# Shaping a minibinder against NsrR

The starting design was a helical minibinder of 71 residues, set against the HTH-type transcriptional regulator NsrR from Pseudomonadota.

Target sequence: MRLTLHTDYAFRILMHLTANNESLSTIDQIAKIYNISKNHLVKVVNTLVKAGFVEAIRGKGGGLRLAFKPKEINLGAVVRATEPDFALVECFLPTNSCIISPTCGLKHIFNKAISNFLKELDSYNLHDLSLNKEKIAGIAKI

Starting binder sequence: PLSLAELVRQAIRRRDYPGVSRYAARLLARRLRRRPGPEEYRKLFRRALQDFYSGKPDGEERLIRLVDRAQ

The two are predicted to dock like this:
């Protein structure tokens, strides 16, 4: 299982805005710092704005900021808002052709695994990512 | 054809979180063009989305109420 580049960039934007909480950041600034294409970054920013994580301030001197305090931005919520789906097997897809899908015990087991993955992320917020490396190292041991 | 509000409600039922974001954003934009409102209305939608994504007990209900009022 692999999260998309879209979600990866979403977290980079959110961590950047967390670290630069006292000012607005522009898309140009973020693109230069993280070496991300501006076109891709615009798409990710639009997703974050529509999902309500980021506020875009228009006009001269405008830019981006978090819509909530870092403590209020749940990691599981970010992944849910930025990942298109969690189809681990074909039977999760809308185009599913598996004839045993309605009664498949494997589908239920995978759904539970995805739920547990998201539930683990739900116990952390953006503020936890800005804490010292010891707390982050504790997350990585799991 | 489904209304924007029904599209949001359908996305909520399906747990299509990106769809909820897209359709809710369109609904809010249409609502504000019709009746330009204070920043508080945008803040209410943002809060409801966050609570829904975070699985808070009343998050889905509050989001549905806001969708219905914006319809």
């Amino acid at each position: 299982m692999r999260l998309t580049l879209h979600t990866d960039y979403a977290f980079r934007i959110l961590m950047h805005l967390t670290a630069n909480n006292e000012s607005l950041s522009t898309i140009d600034q973020i693109a230069k710092i993280y070496n991300i294409s501006k076109n891709h970054l615009v798409k990710v920013v639009n997703t974050l704005v529509k999902a309500g994580f980021v506020e875009a301030i228009r006009g001269k001197g405008g830019g981006l900021r978090l819509a909530f305090k870092p403590k209020e931005i749940n990691l599981g919520a970010v992944v849910r808002a930025t990942e298109p789906d969690f189809a681990l097997v074909e039977c999760f897809l809308p185009t599913n052709s598996c004839i045993i899908s309605p009664t498949c015990g494997l589908k239920h087991i995978f759904n539970k695994a995805i739920s547990n993955f998201l539930k683990e992320l739900d116990s952390y917020n953006l503020h936890d990512l800005s804490l010292n490396k010891e707390k982050i190292a504790g997350i990585a041991k799991i | 054809p489904l209304s924007l509000a029904e599209l949001v409600r359908q996305a909520i039922r399906r747990r299509d979180y990106p769809g909820v974001s897209r359709y809710a954003a369109r609904l809010l934009a249409r609502r504000l063009r019709r009746r330009p409102g204070p920043e508080e209305y945008r803040k209410l939608f943002r809060r409801a989305l966050q609570d829904f994504y975070s699985g808070k007990p009343d998050g889905e209900e509050r989001l549905i109420r806001l969708v219905d009022r914006a319809q």

The binder presented two helices to the target. From helix 2, Y17 rested against target R80, while S21 and A25 lay by target K50. From helix 3, Q50 and Y53 covered a largely nonpolar target patch comprising A51, F53, F68, A77 and A81, and R46 and R47 formed salt bridges with target E55 and E72, respectively. All structures here were computed, so every effect on binding is a prediction rather than a measurement.

Each design was made from, and compared with, the best one so far, called the parent sequence.

## Design 1: R46I+R47I

Both binder arginines leaned on target F68 besides forming their salt bridges. R46I+R47I yielded a binder predicted to grip the target far less firmly than the parent sequence. It could not be placed reliably on the target. Isoleucine has neither arginine's charge nor its reach, so losing the salt bridges was a plausible cause.

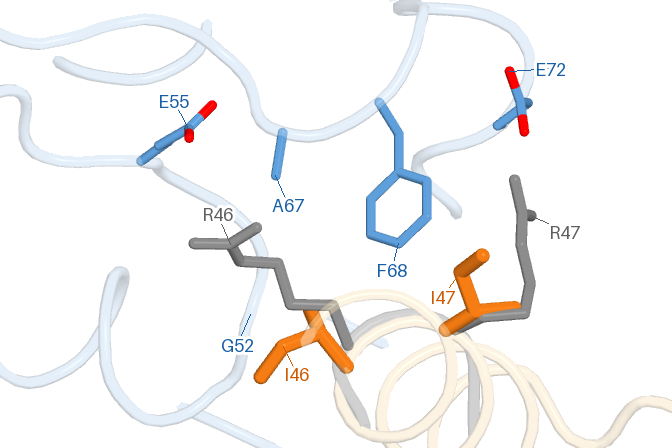
R46I+R47I laid onto the parent's pose near target E55, F68 and E72, with old side chains gray, new ones orange and target residues blue. Each close-up shows one of several predicted models, with close polar atoms joined by dashes; only those that persist from model to model count as bonds in the text.

## Design 2: P18W+R47N

Binder P18, in helix 2, grazed target R80, A81, E83 and P84, while R47 engaged target F68 and E72. Next to the parent sequence, the P18W+R47N variant was predicted to bind far worse. No dependable binding geometry emerged. Tryptophan may have been too bulky, or the short, neutral asparagine a poor partner for E72.

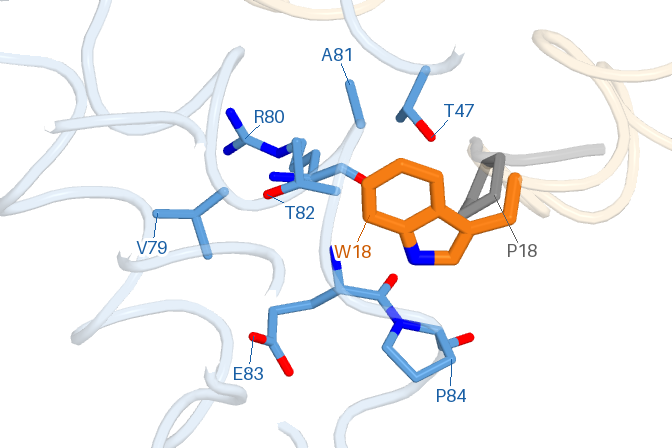
P18W overlaid on the parent's pose beside target R80, A81, E83 and P84.

## Design 3: L49F+Y53I

In binder helix 3, L49 brushed target K50 and A51. Y53 nestled against target A51, F53, A77 and A81, and its backbone hydrogen-bonded to target R80. The predicted binding verdict for L49F+Y53I was a large worsening, and the new contacts were uncertain. Isoleucine probably could not cover the patch as the ring had, although crowding by phenylalanine was also possible.

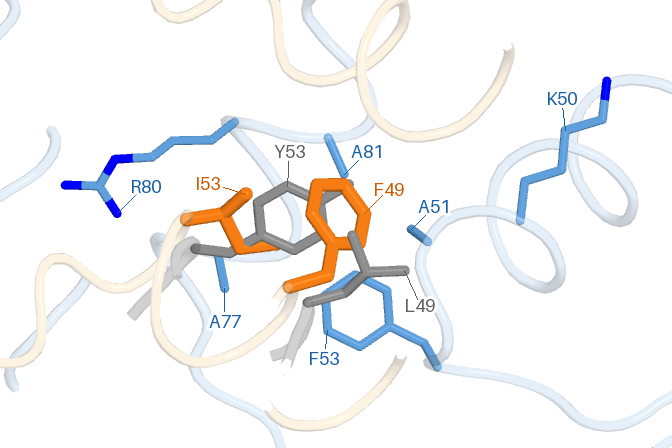
L49F+Y53I with target K50, A51, F53, A77 and A81.

## Design 4: L49N+S54G

Binder L49 only skimmed target K50 and A51, as S54 did target N74 and A77. L49N+S54G gave a binder expected to hold the target much less firmly than the parent sequence, with no trustworthy placement. Such light contacts hardly explained the loss. Asparagine and glycine are both poor helix formers, so helix 3 itself may have suffered.

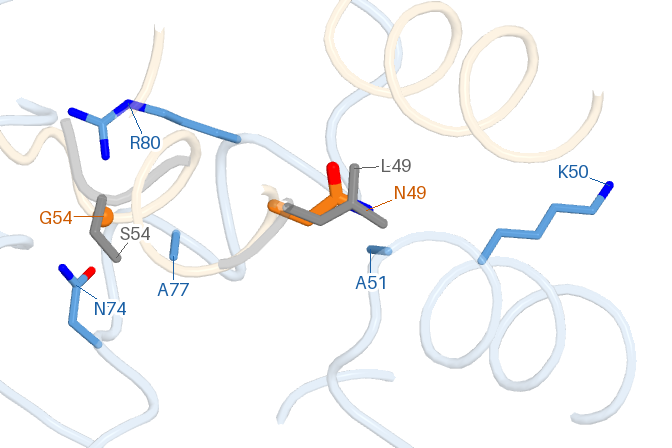
L49N+S54G near target K50, A51, N74 and A77.

## Design 5: Y17Q+S21L

On binder helix 2, Y17 lay against target R80, and S21 against target K50 and A51. Beside the parent sequence, the Y17Q+S21L variant was modelled as binding far worse, and its position was unresolved. An aromatic ring offers arginine a broad, flat surface that glutamine probably could not match, though leucine may also have fitted badly.

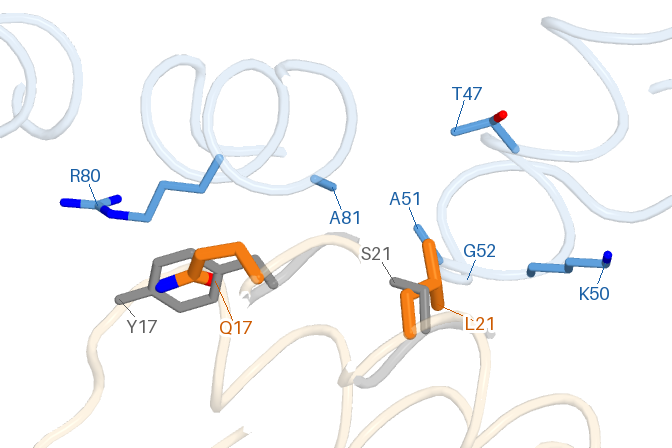
Y17Q+S21L superimposed on the parent's pose, with target K50, A51, R80 and A81.

## Design 6: Y17D+Y53V

These replacements removed the binder tyrosine beside target R80 and the one covering target A51, F53, A77 and A81. The computed verdict on Y17D+Y53V was that binding worsened greatly. No convincing complex formed in the prediction, perhaps because two small side chains left both helices short of contact surface.

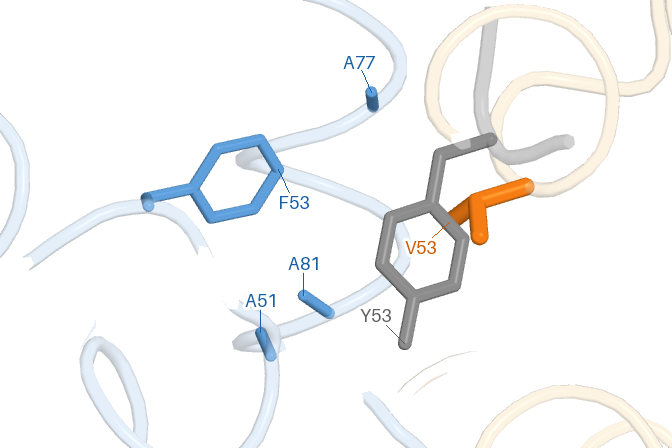
Y53V facing target A51, F53, A77 and A81.

## Design 7: R46K+Y53I

Binder R46 touched target G52 and F68 and paired with E55, while Y53 occupied the patch around target F53. R46K+Y53I produced a binder predicted to grip less firmly than the parent sequence. Its placement was again doubtful. Lysine preserved the positive charge, making the missing ring the likelier culprit, but neither replacement was tried alone.

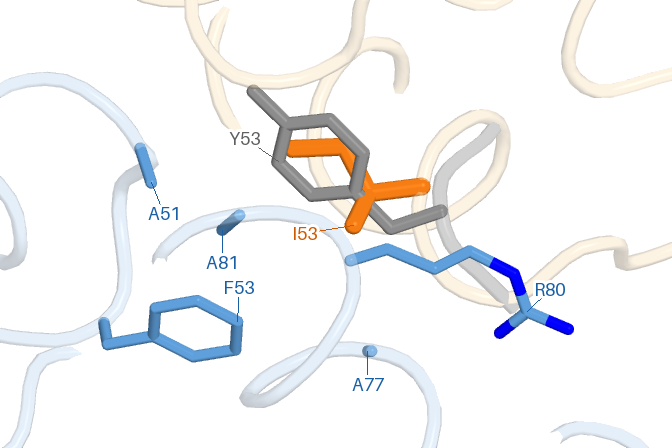
Y53I among target A51, F53, A77, R80 and A81.

## Design 8: L49M+Q50I

Binder L49 made glancing contact with target K50 and A51. Q50 lay against target F53 and F68 and hydrogen-bonded to the backbone of target A51. Next to the parent sequence, the L49M+Q50I variant was predicted to bind better, and both replacements were carried forward.

M49 settled against A51, and I50 kept both phenylalanine contacts without the hydrogen bond. Elsewhere, binder K43 reached target F68, and R46 stopped packing against target E55. A nonpolar side chain plausibly suited the two rings better than an amide did, and flexible methionine may have fitted more closely than leucine. Their contributions could not be separated.

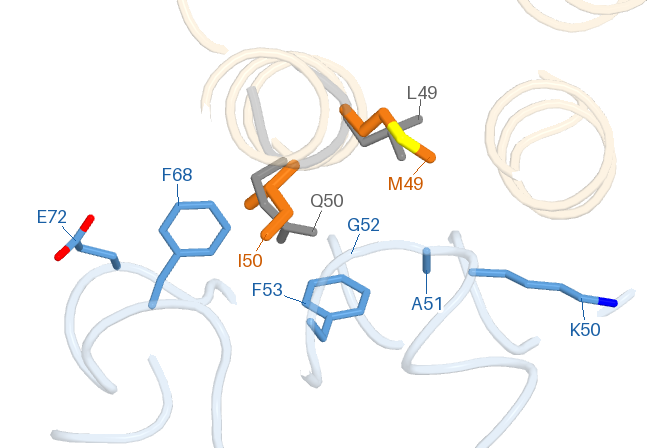
L49M+Q50I with target K50, A51, F53 and F68.

## Design 9: S21V+R69A

In the new parent sequence, binder S21 touched target A51, while R69, in helix 4, had no consistent target partner. For S21V+R69A, the predicted verdict was improved binding, and this design became the parent sequence.

V21 contacted target K50, A51 and A81, and binder Y53 gained a hydrogen bond to the A51 backbone. Binder R46 lost its salt bridge to target E55, and S54 its packing against target N74. Valine may have filled a small nonpolar space better than serine, although an indirect effect of R69A could not be excluded.

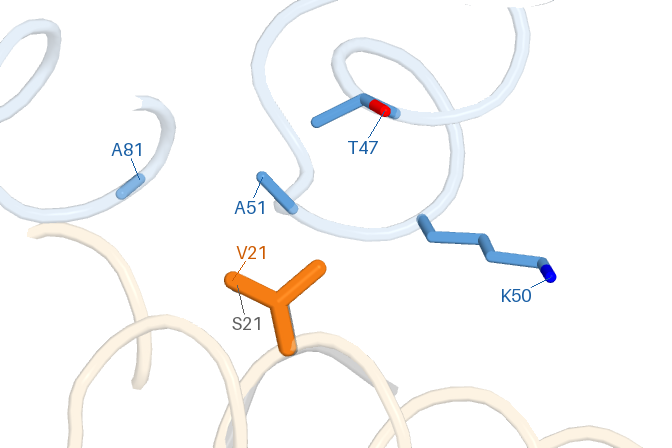
S21V beside target T47, K50, A51 and A81.

## Design 10: Y17D

Binder Y17 still rested against target R80. Y17D yielded a binder expected to grip far less firmly than the parent sequence, and no reliable arrangement was found. Aspartate might seem a natural partner for arginine, but this single replacement suggested that the ring's reach and surface mattered more than an opposite charge.

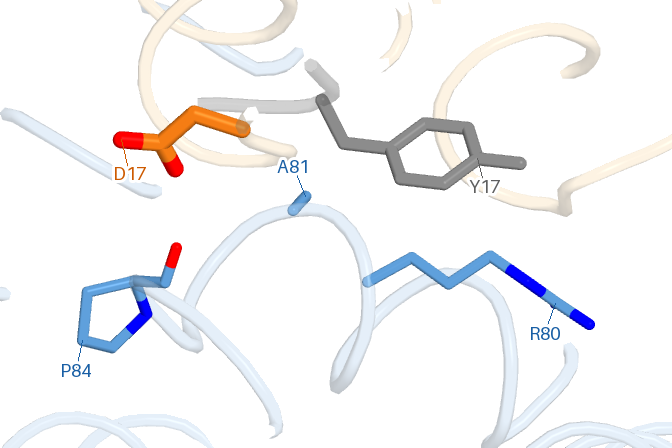
Y17D laid onto the parent's pose near target R80, A81 and P84.

## Design 11: K43W+I50A

In binder helix 3, K43 touched target F68, and I50 touched both F53 and F68. Relative to the parent sequence, the K43W+I50A variant was computed to bind much worse. Its contacts could not be established. Alanine was probably too small to cover the two rings, and tryptophan either failed to compensate or added trouble of its own.

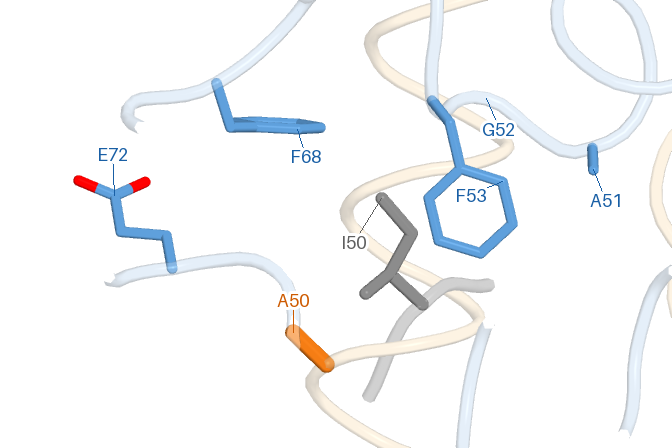
I50A overlaid on the parent's pose by target G52, F53 and F68.

## Design 12: A25T+E39K

Binder A25 sat against target K50, and E39, in helix 3, lay near the similarly charged target E55. The verdict for A25T+E39K was that predicted binding worsened.

T25 kept the K50 contact and added a hydrogen bond to its backbone, while K39 found no lasting partner. A new bond and the removal of a repulsion both looked favorable, so the contacts did not explain this result.

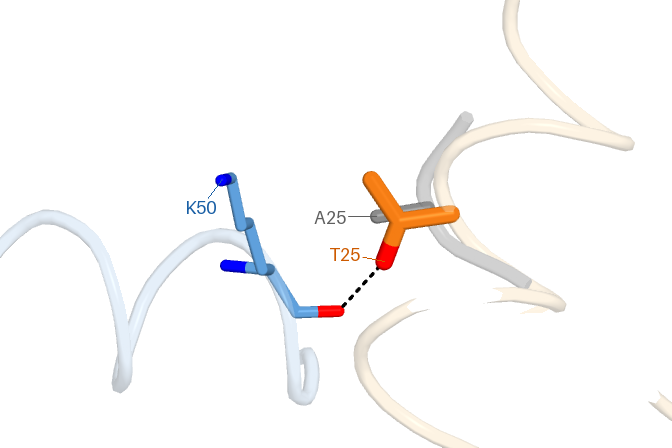
A25T next to target K50.

## Design 13: P18Q

Binder P18 now rested on P84, in a target loop. P18Q gave a binder predicted to grip about as firmly as the parent sequence, and it was not retained. Q18 kept the P84 contact and hydrogen-bonded to the backbones of target A81 and E83. Those bonds may merely have replaced bonds to water, bringing little net gain.

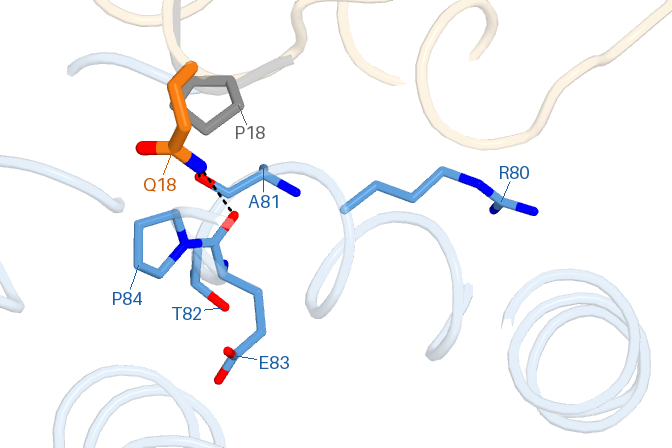
P18Q alongside target A81, E83 and P84.

## Design 14: R47T+Y53K

Binder R47 touched target F68 and hydrogen-bonded to the E72 backbone. Y53 covered its nonpolar patch, with hydrogen bonds to target A51 and R80. Next to the parent sequence, the R47T+Y53K variant was predicted to bind far worse, with no well-defined position. Lysine's charge was probably unwelcome on a nonpolar surface near R80, and threonine may have been too short to stand in for arginine.

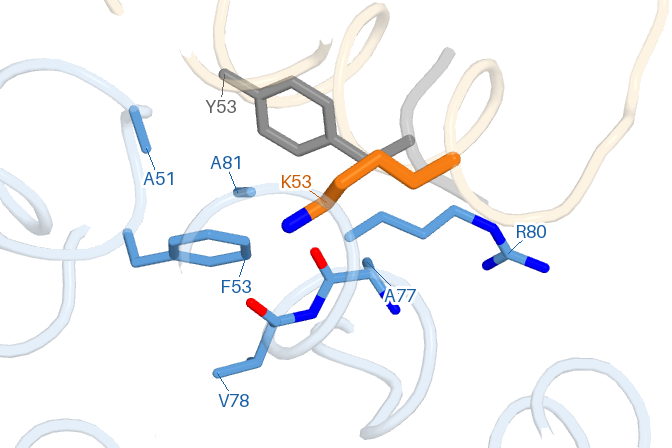
Y53K superimposed on the parent's pose among target A51, F53, A77, R80 and A81.

## Design 15: Y17D+P18A

Binder Y17 and P18 contacted target R80 and P84, respectively. The modelled verdict on Y17D+P18A was sharply worsened binding, and the complex remained uncertain. Y17D alone had been enough for a large predicted loss, so this showed little about alanine except that it offered no rescue.

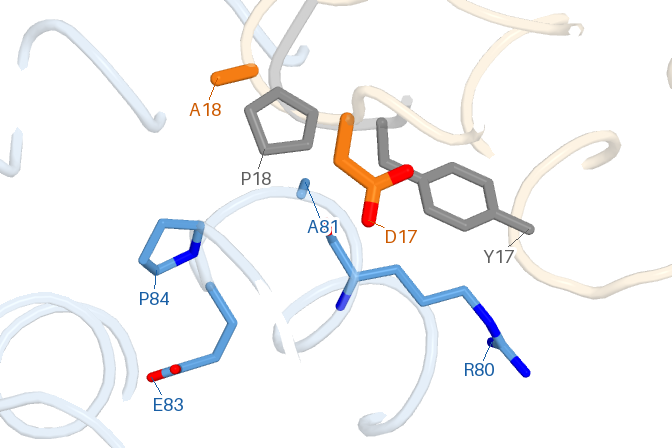
Y17D+P18A laid onto the parent's pose beside target R80, A81, E83 and P84.

## Design 16: A25I+Y53F

Binder A25 touched target K50, while Y53 contacted target A51, F53, A77 and A81 and offered its hydroxyl to the A51 backbone. A25I+Y53F yielded a binder predicted to grip far less firmly than the parent sequence.

I25 still met K50. The new phenylalanine kept most of tyrosine's contacts, including the backbone bond to target R80, but lost the A51 hydrogen bond and the contact with target F53. Binder K43 also left target F68, I50 gained target G52, and E39 was no longer near target E55. The hydroxyl may have helped to seat helix 3, or the bulkier I25 may have shifted the binder.

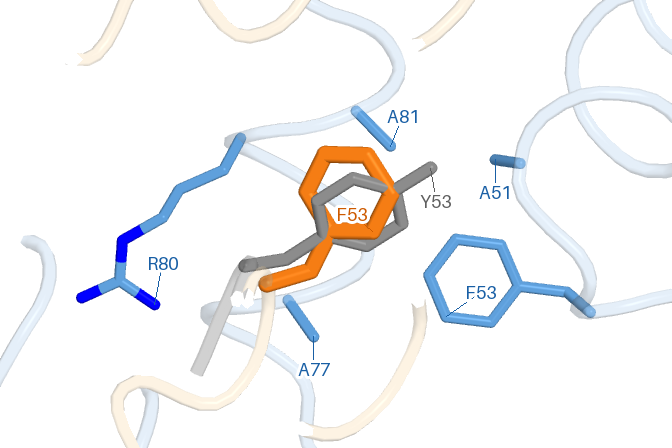
Y53F with target A51, F53, A77, R80 and A81.

## Design 17: S54A

Binder S54, in helix 3, had only faint contact with target N74, A77, R80 and D122. Next to the parent sequence, the S54A variant was predicted to bind better, and it was kept.

A54 settled against N74, while binder R47 gained packing against target E72, and I50 against target G52. Alanine favors a helix more than serine does and may have steadied this stretch. That reading also fitted the poor showing of glycine here, albeit in a pair.

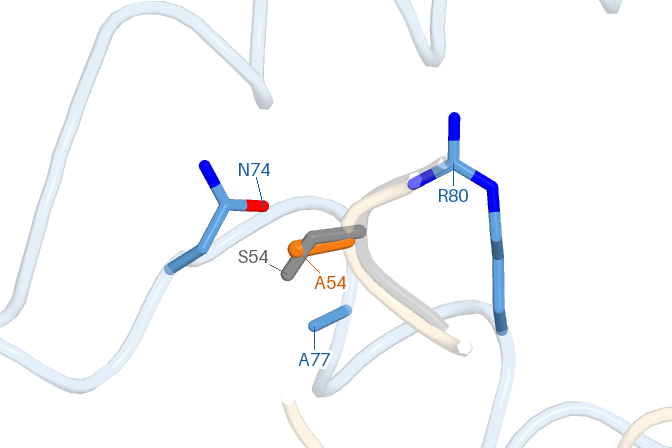
S54A near target N74, A77 and R80.

## What NsrR wants from a binder

The best design overall was design 17, which carried S21V+L49M+Q50I+S54A+R69A. It was predicted to bind far better than the starting design, through a confidently modelled interface.

Final binder sequence: PLSLAELVRQAIRRRDYPGVVRYAARLLARRLRRRPGPEEYRKLFRRAMIDFYAGKPDGEERLIRLVDAAQ

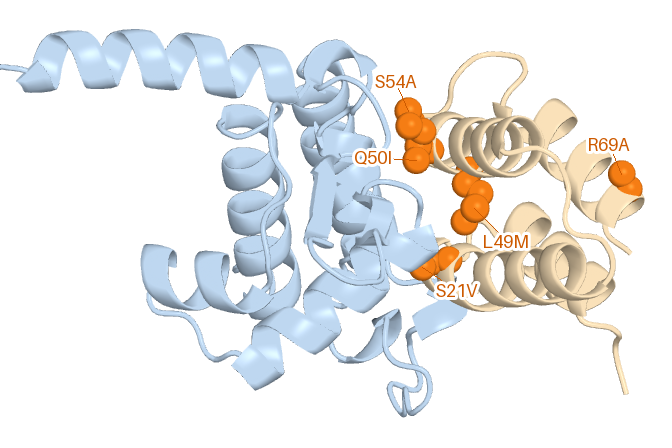
The whole final complex, with the target pale blue, the binder pale orange and side chains that differ from the start as orange spheres.

The predictions favored tyrosine at binder position 17, against target R80, and at position 53, over target A51, F53, A77 and A81. The evidence for Y17 included a single replacement. Y53 was changed only in pairs, but every such pair lost ground, even with phenylalanine.

Around those rings, the predictions favored nonpolar binder side chains: valine at 21 and methionine at 49 by target A51, isoleucine at 50 over target F53 and F68, and alanine at 54 by target N74. Only the alanine's benefit was isolated. The long, basic binder residues K43, R46 and R47 remained around target F68, with R47 forming a salt bridge to target E72, whereas the bridge from R46 to target E55 appeared dispensable.

The predictions argued against removing either tyrosine and, less directly, against shortening binder R47, shrinking I50, enlarging A25 or putting poor helix formers in helix 3. Extra hydrogen bonds from binder positions 18 and 25 came with no predicted gain, so close nonpolar fit on well-formed helices appeared to be the better guide.